# A nanobody on an AbrB-family DNA-binding domain

## The target and its site

The target is an AbrB/MazE/SpoVT family DNA-binding domain-containing protein from *Microbacterium*; the sequence below may be one domain of it. Proteins of this family are typically small bacterial regulators that bind DNA.

Target sequence: MSGLLVHGPRMIGARRQLSIPRRVLVSAGIEVPGRVRFEVAEGVVCVRRAEEGEEGAQMVSKVGQLVTPPWVMQTLGVGVGGAIYARPRADAVVEVLAGSRLQFELEGAA

The binder is a nanobody of 121 residues, numbered sequentially along the chain, as the target is.

Starting binder sequence: QVQLQESGGGLVQAGGSLRLSCTYSGQTFEIDAMGWFRQAPGKERETVATIIGADGYTQYADAVKGRFTISRDNAKDTVYLEMNSLKPEDTAVYYCASRSLGYGYGVSTNWGQGTQVTVSS

Modelled complex:
């Protein structure tokens, strides 16, 4: 059985705060609290472990809270109040996904 | 490729109950969401209930809230729809569907062949 399903939803707060579930970060090997950054890799938005002083790095809080850069929101097509899912993809990498991708499209059936 | 098999449909009197099952097989480790949908004669297919992700986030159509329950048993690769207090208006072909996200923006949706539920008055 796959344990790599998406986790969420989590809503982007008014100050762009986002709480990725701690269990998702830890299962990917990201220390919590710890340094992370957003990046795009192979067409997907990810959060990964960052080094001290690395450009774009920020601390994720012990409850998994971080700040969503505007470019991430633009890339995902989500705004404040928007739904986000997360899943571990590789060592120290967590993919971040727009919630709209999990809605069923019911052309002719909706 | 994900394959879906529904079962549990049939004829039941109003007020009765049925439990639908949907067993999924194939590349099931990539399934991110599942749902139950229905299509009554002369109507468009509509969402009944969905269950999303590892946390099992559920959503229901207003018409079935409080009467139907979607659940998932990952050990059996099965999604259920428990239907209680059935009404003639629930008569439809019920479909199971899965949604798998790929890397990037890709998505695939797979549908079962459907199971008939008929609720007599």
């Amino acid at each position: 059985m796959s344990g790599l399903l998406v986790h969420g939803p989590r809503m982007i707060g008014a100050r762009r705060q986002l709480s990725i579930p701690r269990r998702v970060l830890v299962s990917a090997g990201i220390e919590v609290p710890g340094r992370v950054r957003f990046e795009v890799a192979e067409g997907v938005v990810c959060v990964r472990r960052a080094e001290e002083g690395e450009e774009g790095a920020q601390m994720v809080s012990k409850v998994g809270q971080l700040v969503t850069p505007p470019w991430v929101m633009q890339t995902l097509g989500v705004g404040v109040g928007g739904a986000i899912y997360a899943r571990p993809r590789a060592d120290a990498v967590v993919e971040v996904l727009a919630g709209s991708r999990l809605q069923f499209e019911l052309e002719g059936a909706a | 490729q994900v394959q879906l098999q529904e079962s549990g449909g049939g004829l039941v009197q109003a007020g009765g109950s049925l439990r639908l099952s949907c067993t999924y097989s194939g590349q099931t480790f990539e399934i991110d969401a599942m749902g139950w949908f229905r299509q009554a004669p002369g109507k468009e297919r509509e969402t009944v209930a969905t269950i999303i992700g590892a946390d099992g986030y559920t959503q229901y159509a207003d018409a079935v809230k409080g009467r139907f329950t979607i659940s998932r048993d990952n050990a059996k690769d099965t999604v259920y729809l428990e239907m209680n207090s059935l009404k003639p208006e629930d008569t439809a072909v019920y479909y199971c569907a899965s949604r798998s996200l790929g890397y990037g923006y890709g998505v695939s949706t797979n549908w079962g062949q459907g199971t008939q539920v008929t609720v007599s008055s």

The modelled site joined three parts of the target: the N-terminal stretch around Val6 to Pro9, strand residues including Tyr85, Arg87 and Leu97, and the C-terminal run from Arg101 to Ala109. In the starting pose, CDR1 and CDR2 of the binder covered the first part, while CDR3 lay along the other two. The structures, and the direction of every binding change below, were computed; no measurement has confirmed them.

Each mutant was compared with the reference, meaning the best design so far, which at first was the starting binder.

## The CDR2 tip and the CDR3 turn

The first mutant combined alanine 54 to methionine with leucine 101 to lysine. In the binder, Ala54 shared a backbone hydrogen bond with target Val6 and packed on His7; Leu101 sat against the target's Leu97, Arg101 and Leu102. With both mutations introduced, the predicted verdict for binding was a large impairment, and the reference stayed. The model gave no dependable placement for either new side chain. Lysine's charge probably suited that greasy, arginine-containing patch poorly, but the two effects cannot be separated.

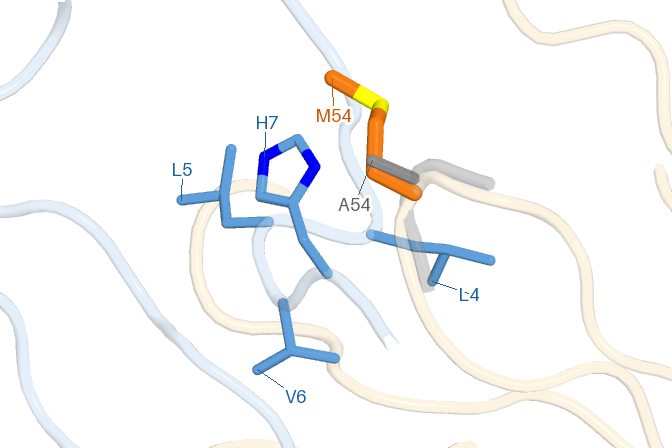
Alanine 54 to methionine, with the old side chain in gray, the new one in orange and target residues Leu4, Leu5, Val6 and His7 in blue. Dashes in these pictures mark polar contacts in a single prediction; the text follows the consensus of the predictions, so the two can differ.

Next came tyrosine 57 to leucine. Tyr57, in CDR2, rested on target Pro9. Predicted affinity stayed about the same, so the reference was kept. Leu57 still covered Pro9, presumably because either side chain offers a hydrophobic surface. Nearby, binder Glu30 gained contacts with Met1, Leu4 and Leu5 of the target, while Gly106 lost its backbone hydrogen bond to Arg101.

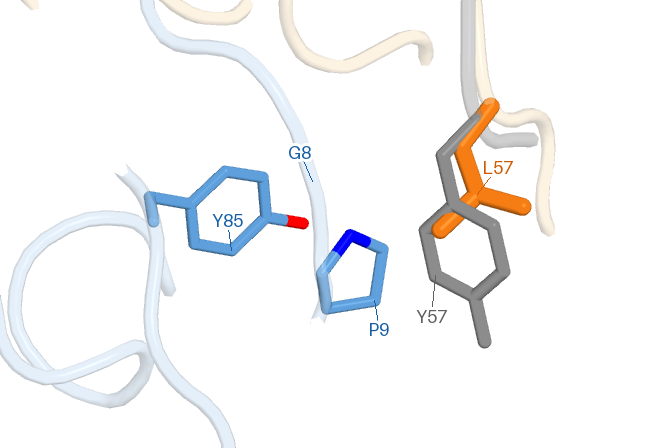
Tyrosine 57 to leucine, beside target residues Gly8, Pro9 and Tyr85.

The third mutant carried glycine 104 to phenylalanine. The backbone of Gly104, in CDR3, had hydrogen-bonded to target Arg101. This mutation was predicted to leave binding much as it was, and the reference did not change. Phe104 of the binder packed on target Glu42, but the backbone bonds from positions 104 and 106 to Arg101 disappeared. The new packing may have offset those losses.

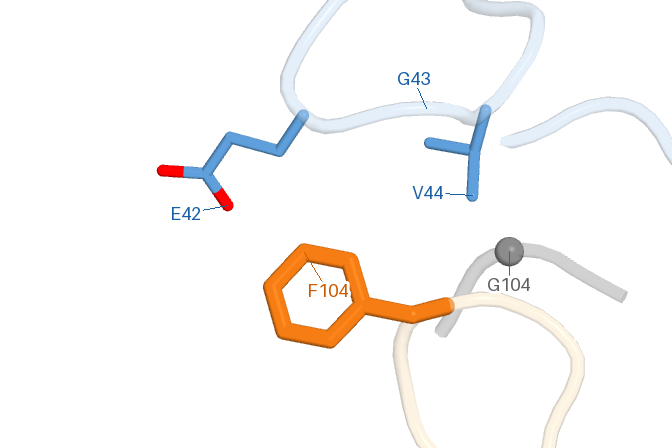
Glycine 104 to phenylalanine, beside target residues Glu42, Gly43 and Val44.

## The base of CDR3

Alanine 97 to serine was paired with arginine 99 to glutamine. Ala97 packed on target Phe104. Arg99 did more: its side chain bonded to the backbones of Arg101 and Gln103, paired with Glu105, and packed on Leu102, Gln103 and Phe104. Against the reference, the pair was predicted to lose on binding, and it was set aside. Ser97 kept its contact; Gln99 kept only the Gln103 backbone bond and the Phe104 packing. Glutamine has no charge to pair with Glu105, a likely part of the loss, though the mutations were not tested separately.

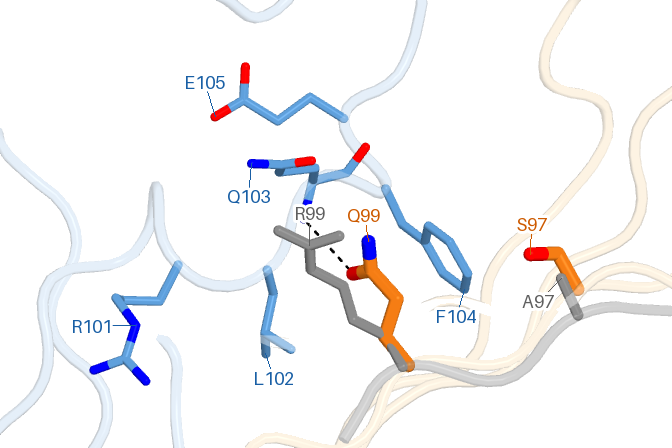
Arginine 99 to glutamine and alanine 97 to serine, beside target residues Arg101 to Glu105.

Methionine 34 to isoleucine then came with arginine 99 to threonine. Met34 only grazed target Phe104, while Arg99 held the contacts just described. With these mutations, the binder was predicted to grip the target worse, and the reference remained. Ile34 touched Phe104 just as lightly. Thr99 retained only its packing on Phe104, plausibly because it is shorter and uncharged. Contacts elsewhere also fell away, including Ile52 on Leu102, so the cause is not settled.

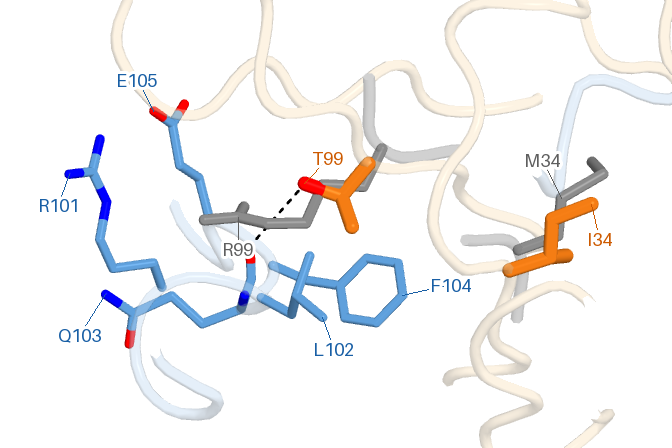
Arginine 99 to threonine and methionine 34 to isoleucine, beside target residues Arg101 to Glu105.

Glycine 106 to aspartate changed a CDR3 residue whose backbone had hydrogen-bonded to target Arg101. If it was introduced, the predicted verdict was an improvement, and this mutant became the reference. Yet Asp106 made no steady contact with the target, and the contacts do not explain the gain.

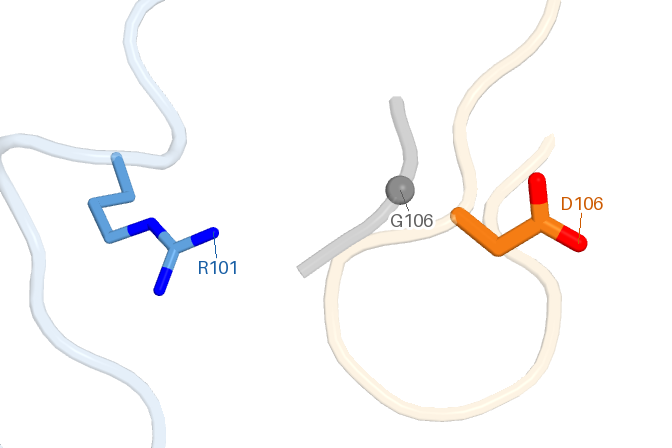
Glycine 106 to aspartate, beside target residue Arg101.

## Acid and arginine anchors

From the new reference, aspartate 55 to serine was joined to leucine 101 to methionine. The side chain of Asp55 bonded to the backbone of target Gly8; Leu101 packed on Leu102 and used its backbone to bond to Arg87. Predicted affinity went down by a large margin, and the mutant was dropped. No trustworthy pose emerged to show the new contacts. Serine lacks the negative charge that could favor nearby target Arg23, but methionine's share is unknown.

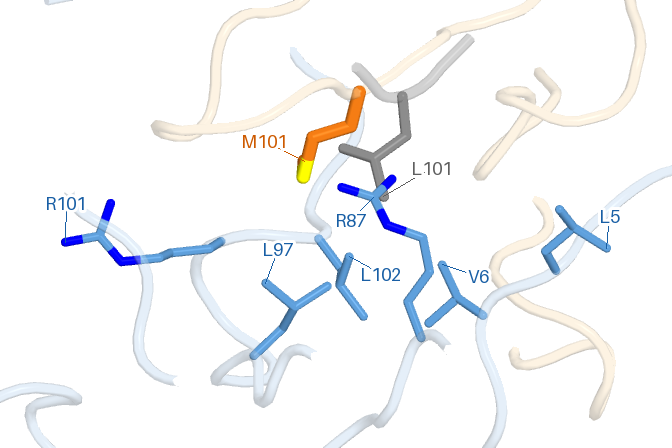
Leucine 101 to methionine, beside target residues including Arg87, Leu97, Arg101 and Leu102.

Arginine 99 to valine was made alone. In this reference, Arg99 packed on target Leu102, Gln103 and Phe104 and bonded to the backbone of Gln103. The mutation was predicted to worsen binding greatly, and it was not carried forward. Val99 still packed on Leu102 and Phe104, but its nonpolar side chain could not replace the hydrogen bond, a probable reason for the loss.

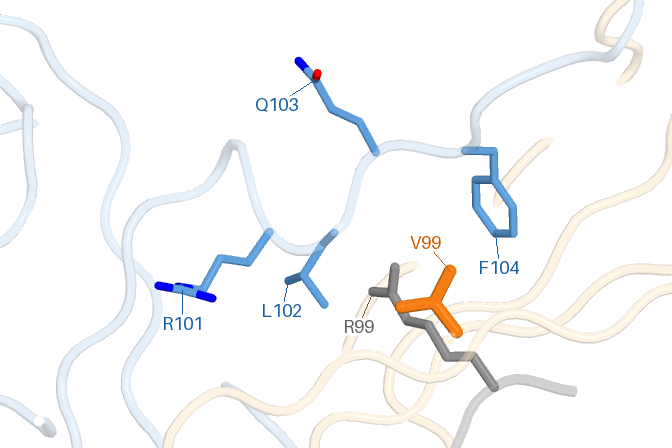
Arginine 99 to valine, beside target residues Arg101, Leu102, Gln103 and Phe104.

## The edges of CDR1 and CDR2

Glutamine 59 to phenylalanine altered a CDR2 residue that lightly touched target Gln103. Against the reference, it was predicted to tie on binding, and the reference stood. Phe59 made no steady contact; with so little there beforehand, there was probably not much to lose.

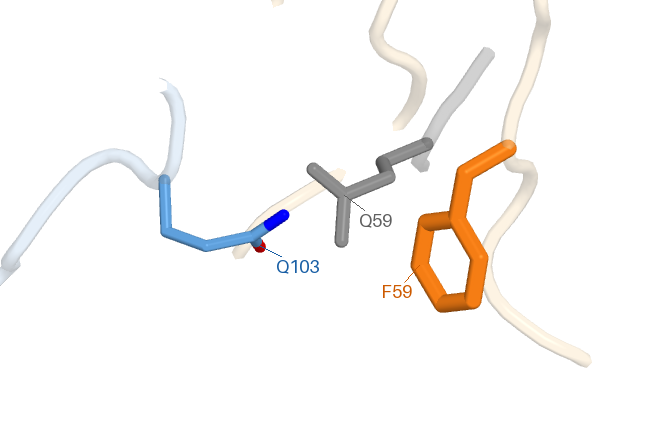
Glutamine 59 to phenylalanine, beside target residue Gln103.

Threonine 28 to methionine was combined with glycine 53 to leucine. Thr28 brushed target Ser2, and Gly53 brushed Val6. With both changes, the binder was predicted to grip the target far worse, and the reference was retained. The new side chains had no reliable modelled position. Leucine's added bulk near Val6 may have been unwelcome, but either mutation could be responsible.

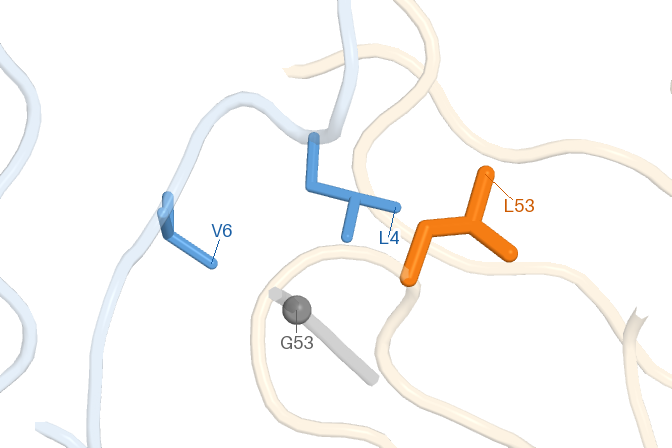
Glycine 53 to leucine, laid onto the earlier design's pose beside target residues Leu4 and Val6.

Alanine 97 to proline returned to the small residue packed on target Phe104. If it was introduced, the predicted verdict was a severe impairment, so it went no further. Pro97 kept the Phe104 contact, and Leu101 even gained packing on Leu97. The contacts therefore do not account for the result; proline's restriction of the backbone is one possibility.

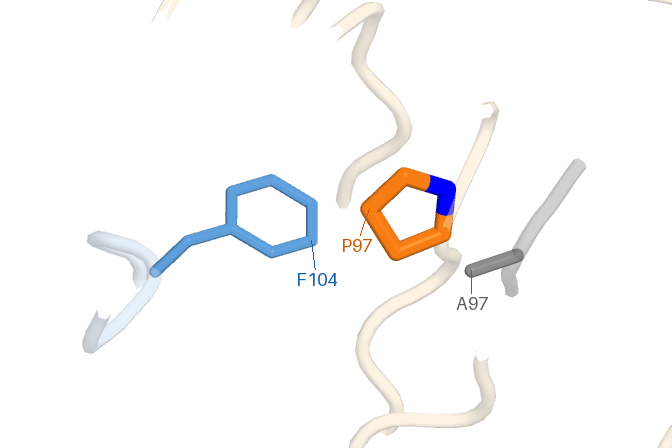
Alanine 97 to proline, beside target residue Phe104.

## CDR1 against the N-terminal stretch

Phenylalanine 29 to tyrosine was tested with tyrosine 57 to phenylalanine. Phe29 had no steady target contact, and Tyr57 lay on Pro9. Predicted affinity went up, and the pair became the reference. Phe57 still covered Pro9, and Tyr29 still made no steady contact. Nearby, Glu30 gained packing on target Met1, and Asp32 on Leu102. Those shifts may have helped, but neither mutation can claim the gain.

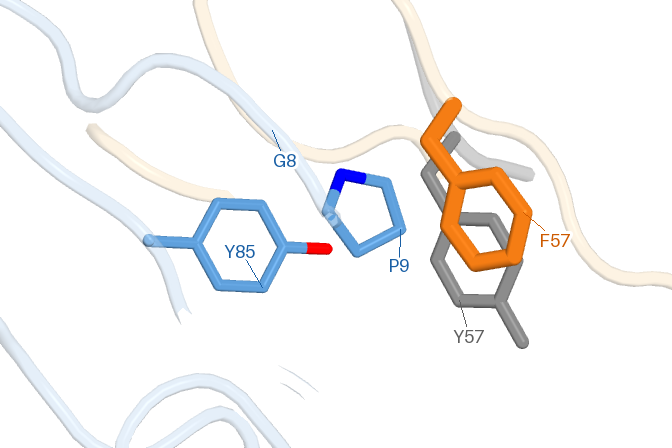
Tyrosine 57 to phenylalanine, beside target residues Gly8, Pro9 and Tyr85.

Tyrosine 29 to serine probed the new residue, which had no steady contact of its own. The change was predicted to worsen binding, and the reference held. Ser29 lightly touched target Met1 and Leu5, but Glu30 lost its packing on both, and Asp32 lost its bond to the backbone of Val6. The larger aromatic residue may have supported its neighbors indirectly.

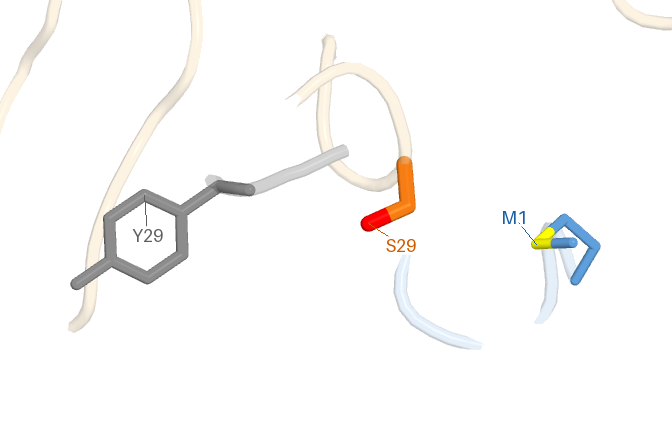
Tyrosine 29 to serine, with the old binder laid onto the new pose, beside target residue Met1.

Aspartate 32 to glycine removed a side chain that bonded to the backbone of target Val6, packed on Val6 and Leu102, and paired with Arg87. Against the reference, the mutant was predicted to lose heavily, and it was rejected. Gly32 barely met Leu4, Val6 and Leu102. New contacts from binder Ile31 and Arg72 to Leu4 did not compensate, probably because glycine has no side chain to restore the polar links.

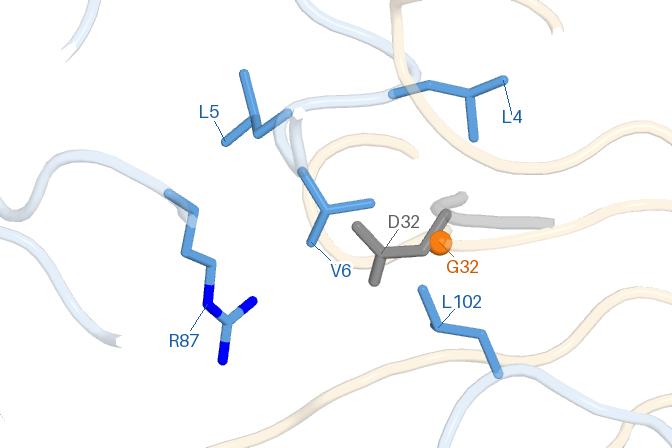
Aspartate 32 to glycine, beside target residues Leu4, Leu5, Val6, Arg87 and Leu102.

## Across both faces of the site

Alanine 33 to phenylalanine accompanied tyrosine 103 to histidine. Ala33 packed on target Phe104; Tyr103 packed on and hydrogen-bonded to Arg89. With both mutations, the binder was predicted to hold the target far less well, and the reference was unchanged. Phe33 reached Gln103 as well as Phe104, while His103 moved to Glu42. Tyr105 gained contacts with Val44 and Val45, but Asp32 lost its salt bridge with Arg87. Phenylalanine's bulk may have disturbed its surroundings, though histidine may have contributed.

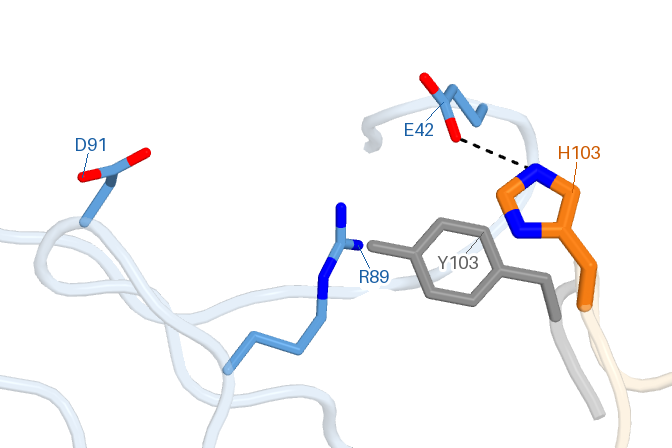
Tyrosine 103 to histidine, beside target residues Glu42, Arg89 and Asp91.

Aspartate 32 to asparagine was paired with aspartate 55 to glutamate. Asp32 held the Val6 and Arg87 links described above, and Asp55 bonded to the backbone of Gly8. If the pair was introduced, the predicted verdict was an improvement, and it became the reference. Asn32 gave up the Arg87 salt bridge but bonded to the backbones of Leu4 and Val6. Glu55 kept the Gly8 bond, met His7, and formed a salt bridge with Arg23. Glutamate's longer acidic side chain plausibly suited that basic corner, but the credit remains shared.

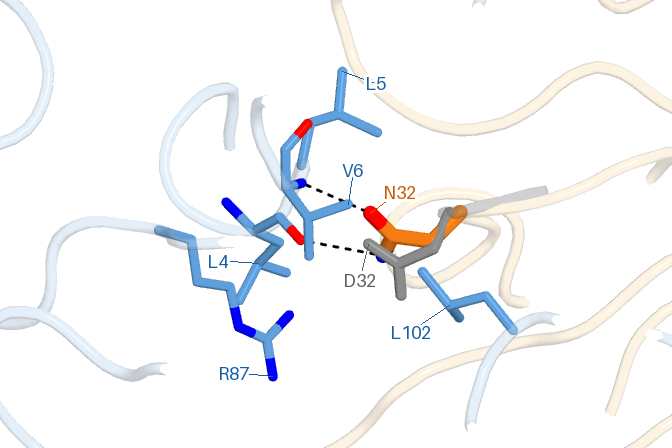
Aspartate 32 to asparagine, beside target residues Leu4, Leu5, Val6, Arg87 and Leu102.

Threonine 50 to glutamate came with phenylalanine 57 to asparagine. Thr50 packed on target Phe104, and Phe57 on Pro9. Predicted affinity stayed about level, so the reference was kept. Glu50 packed on Gln103 and Leu106 and bonded to the backbone of Phe104; Asn57 still touched Pro9. Ala33 lost its Phe104 contact. New polar contacts may have balanced the losses.

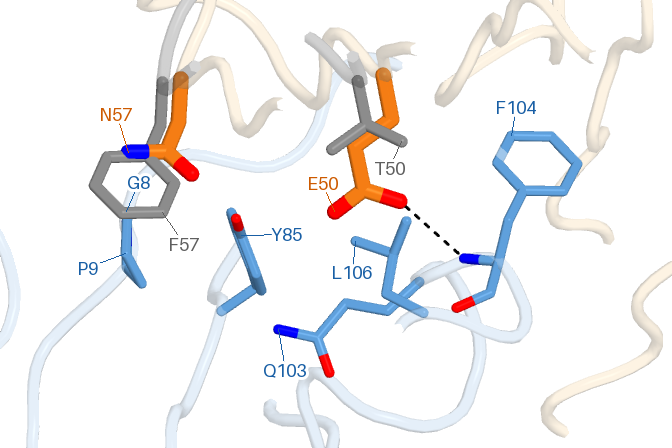
Phenylalanine 57 to asparagine and threonine 50 to glutamate, beside target residues including Pro9, Phe104 and Leu106.

Methionine 34 to phenylalanine was joined to tyrosine 105 to serine. Met34 grazed target Phe104. Tyr105 packed on Val44, Glu95, Val96, Leu97 and Arg101, and its side chain bonded to the backbones of Val45 and Val96. The combination was predicted to worsen binding, and the reference stayed. Phe34 still only grazed Phe104, and Ser105 barely reached Arg101. Serine is too small to replace tyrosine's broad aromatic surface, the likelier source of the loss, though the pair was not separated.

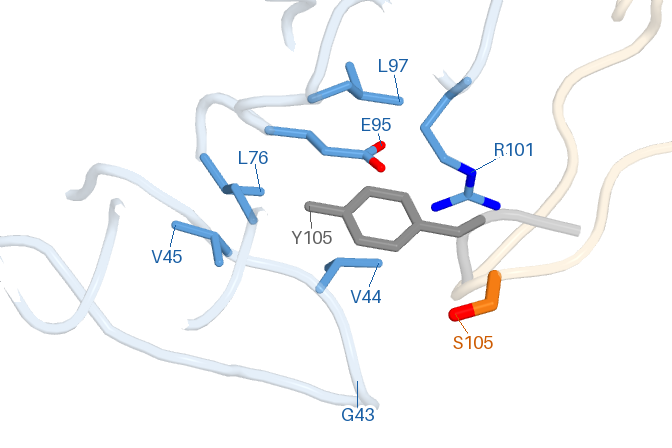
Tyrosine 105 to serine, beside target residues including Val44, Val45, Glu95, Leu97 and Arg101.

## The final design

The best design was the last reference, carrying aspartate 106, tyrosine 29, phenylalanine 57, asparagine 32 and glutamate 55. It was predicted to bind far better than the starting binder, with a confidently modelled interface.

Final binder sequence: QVQLQESGGGLVQAGGSLRLSCTYSGQTYEINAMGWFRQAPGKERETVATIIGAEGFTQYADAVKGRFTISRDNAKDTVYLEMNSLKPEDTAVYYCASRSLGYGYDVSTNWGQGTQVTVSS

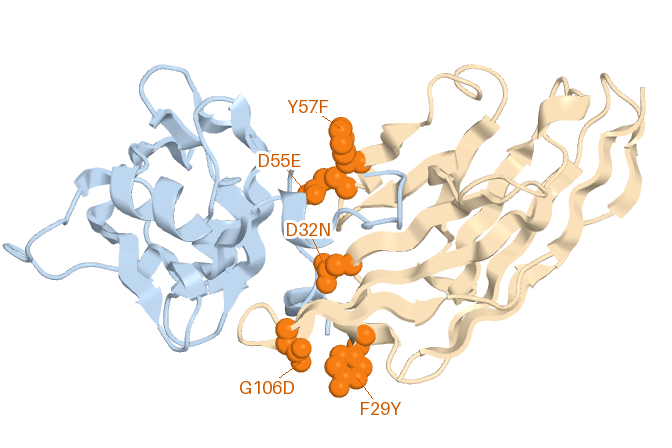
The whole final complex, with the target in pale blue, the binder in pale orange, and side chains that differ from the start as orange spheres.

## What this target wants from a binder

The predictions favor arginine at binder position 99, where it reaches the target's Arg101 to Phe104 stretch. Every replacement tried there lost, and valine did so alone. Position 97 favors a small residue on Phe104; proline was strongly disfavored.

Against the target's N-terminal stretch, position 32 favors a polar side chain that can bond to the Val6 backbone. Glycine alone was costly, while asparagine appeared in an improving pair. Position 55 favors an acid near His7, Gly8 and Arg23, with glutamate the better-supported choice, though only in combination. Tyrosine at 29 was favored over serine despite its limited direct contact.

Along the strands, tyrosine at 105 and leucine at 101 look worth keeping. Their replacements lost only in pairs, so that advice is tentative. Aspartate at 106 was favored on its own, for reasons the contacts do not reveal.

Positions 57, 59 and 104 appeared more forgiving. The predictions advise against removing the anchors at 32 and 99, and urge caution with lysine at 101 or added bulk at 33, 53 and 54, where the losses came from combined mutations.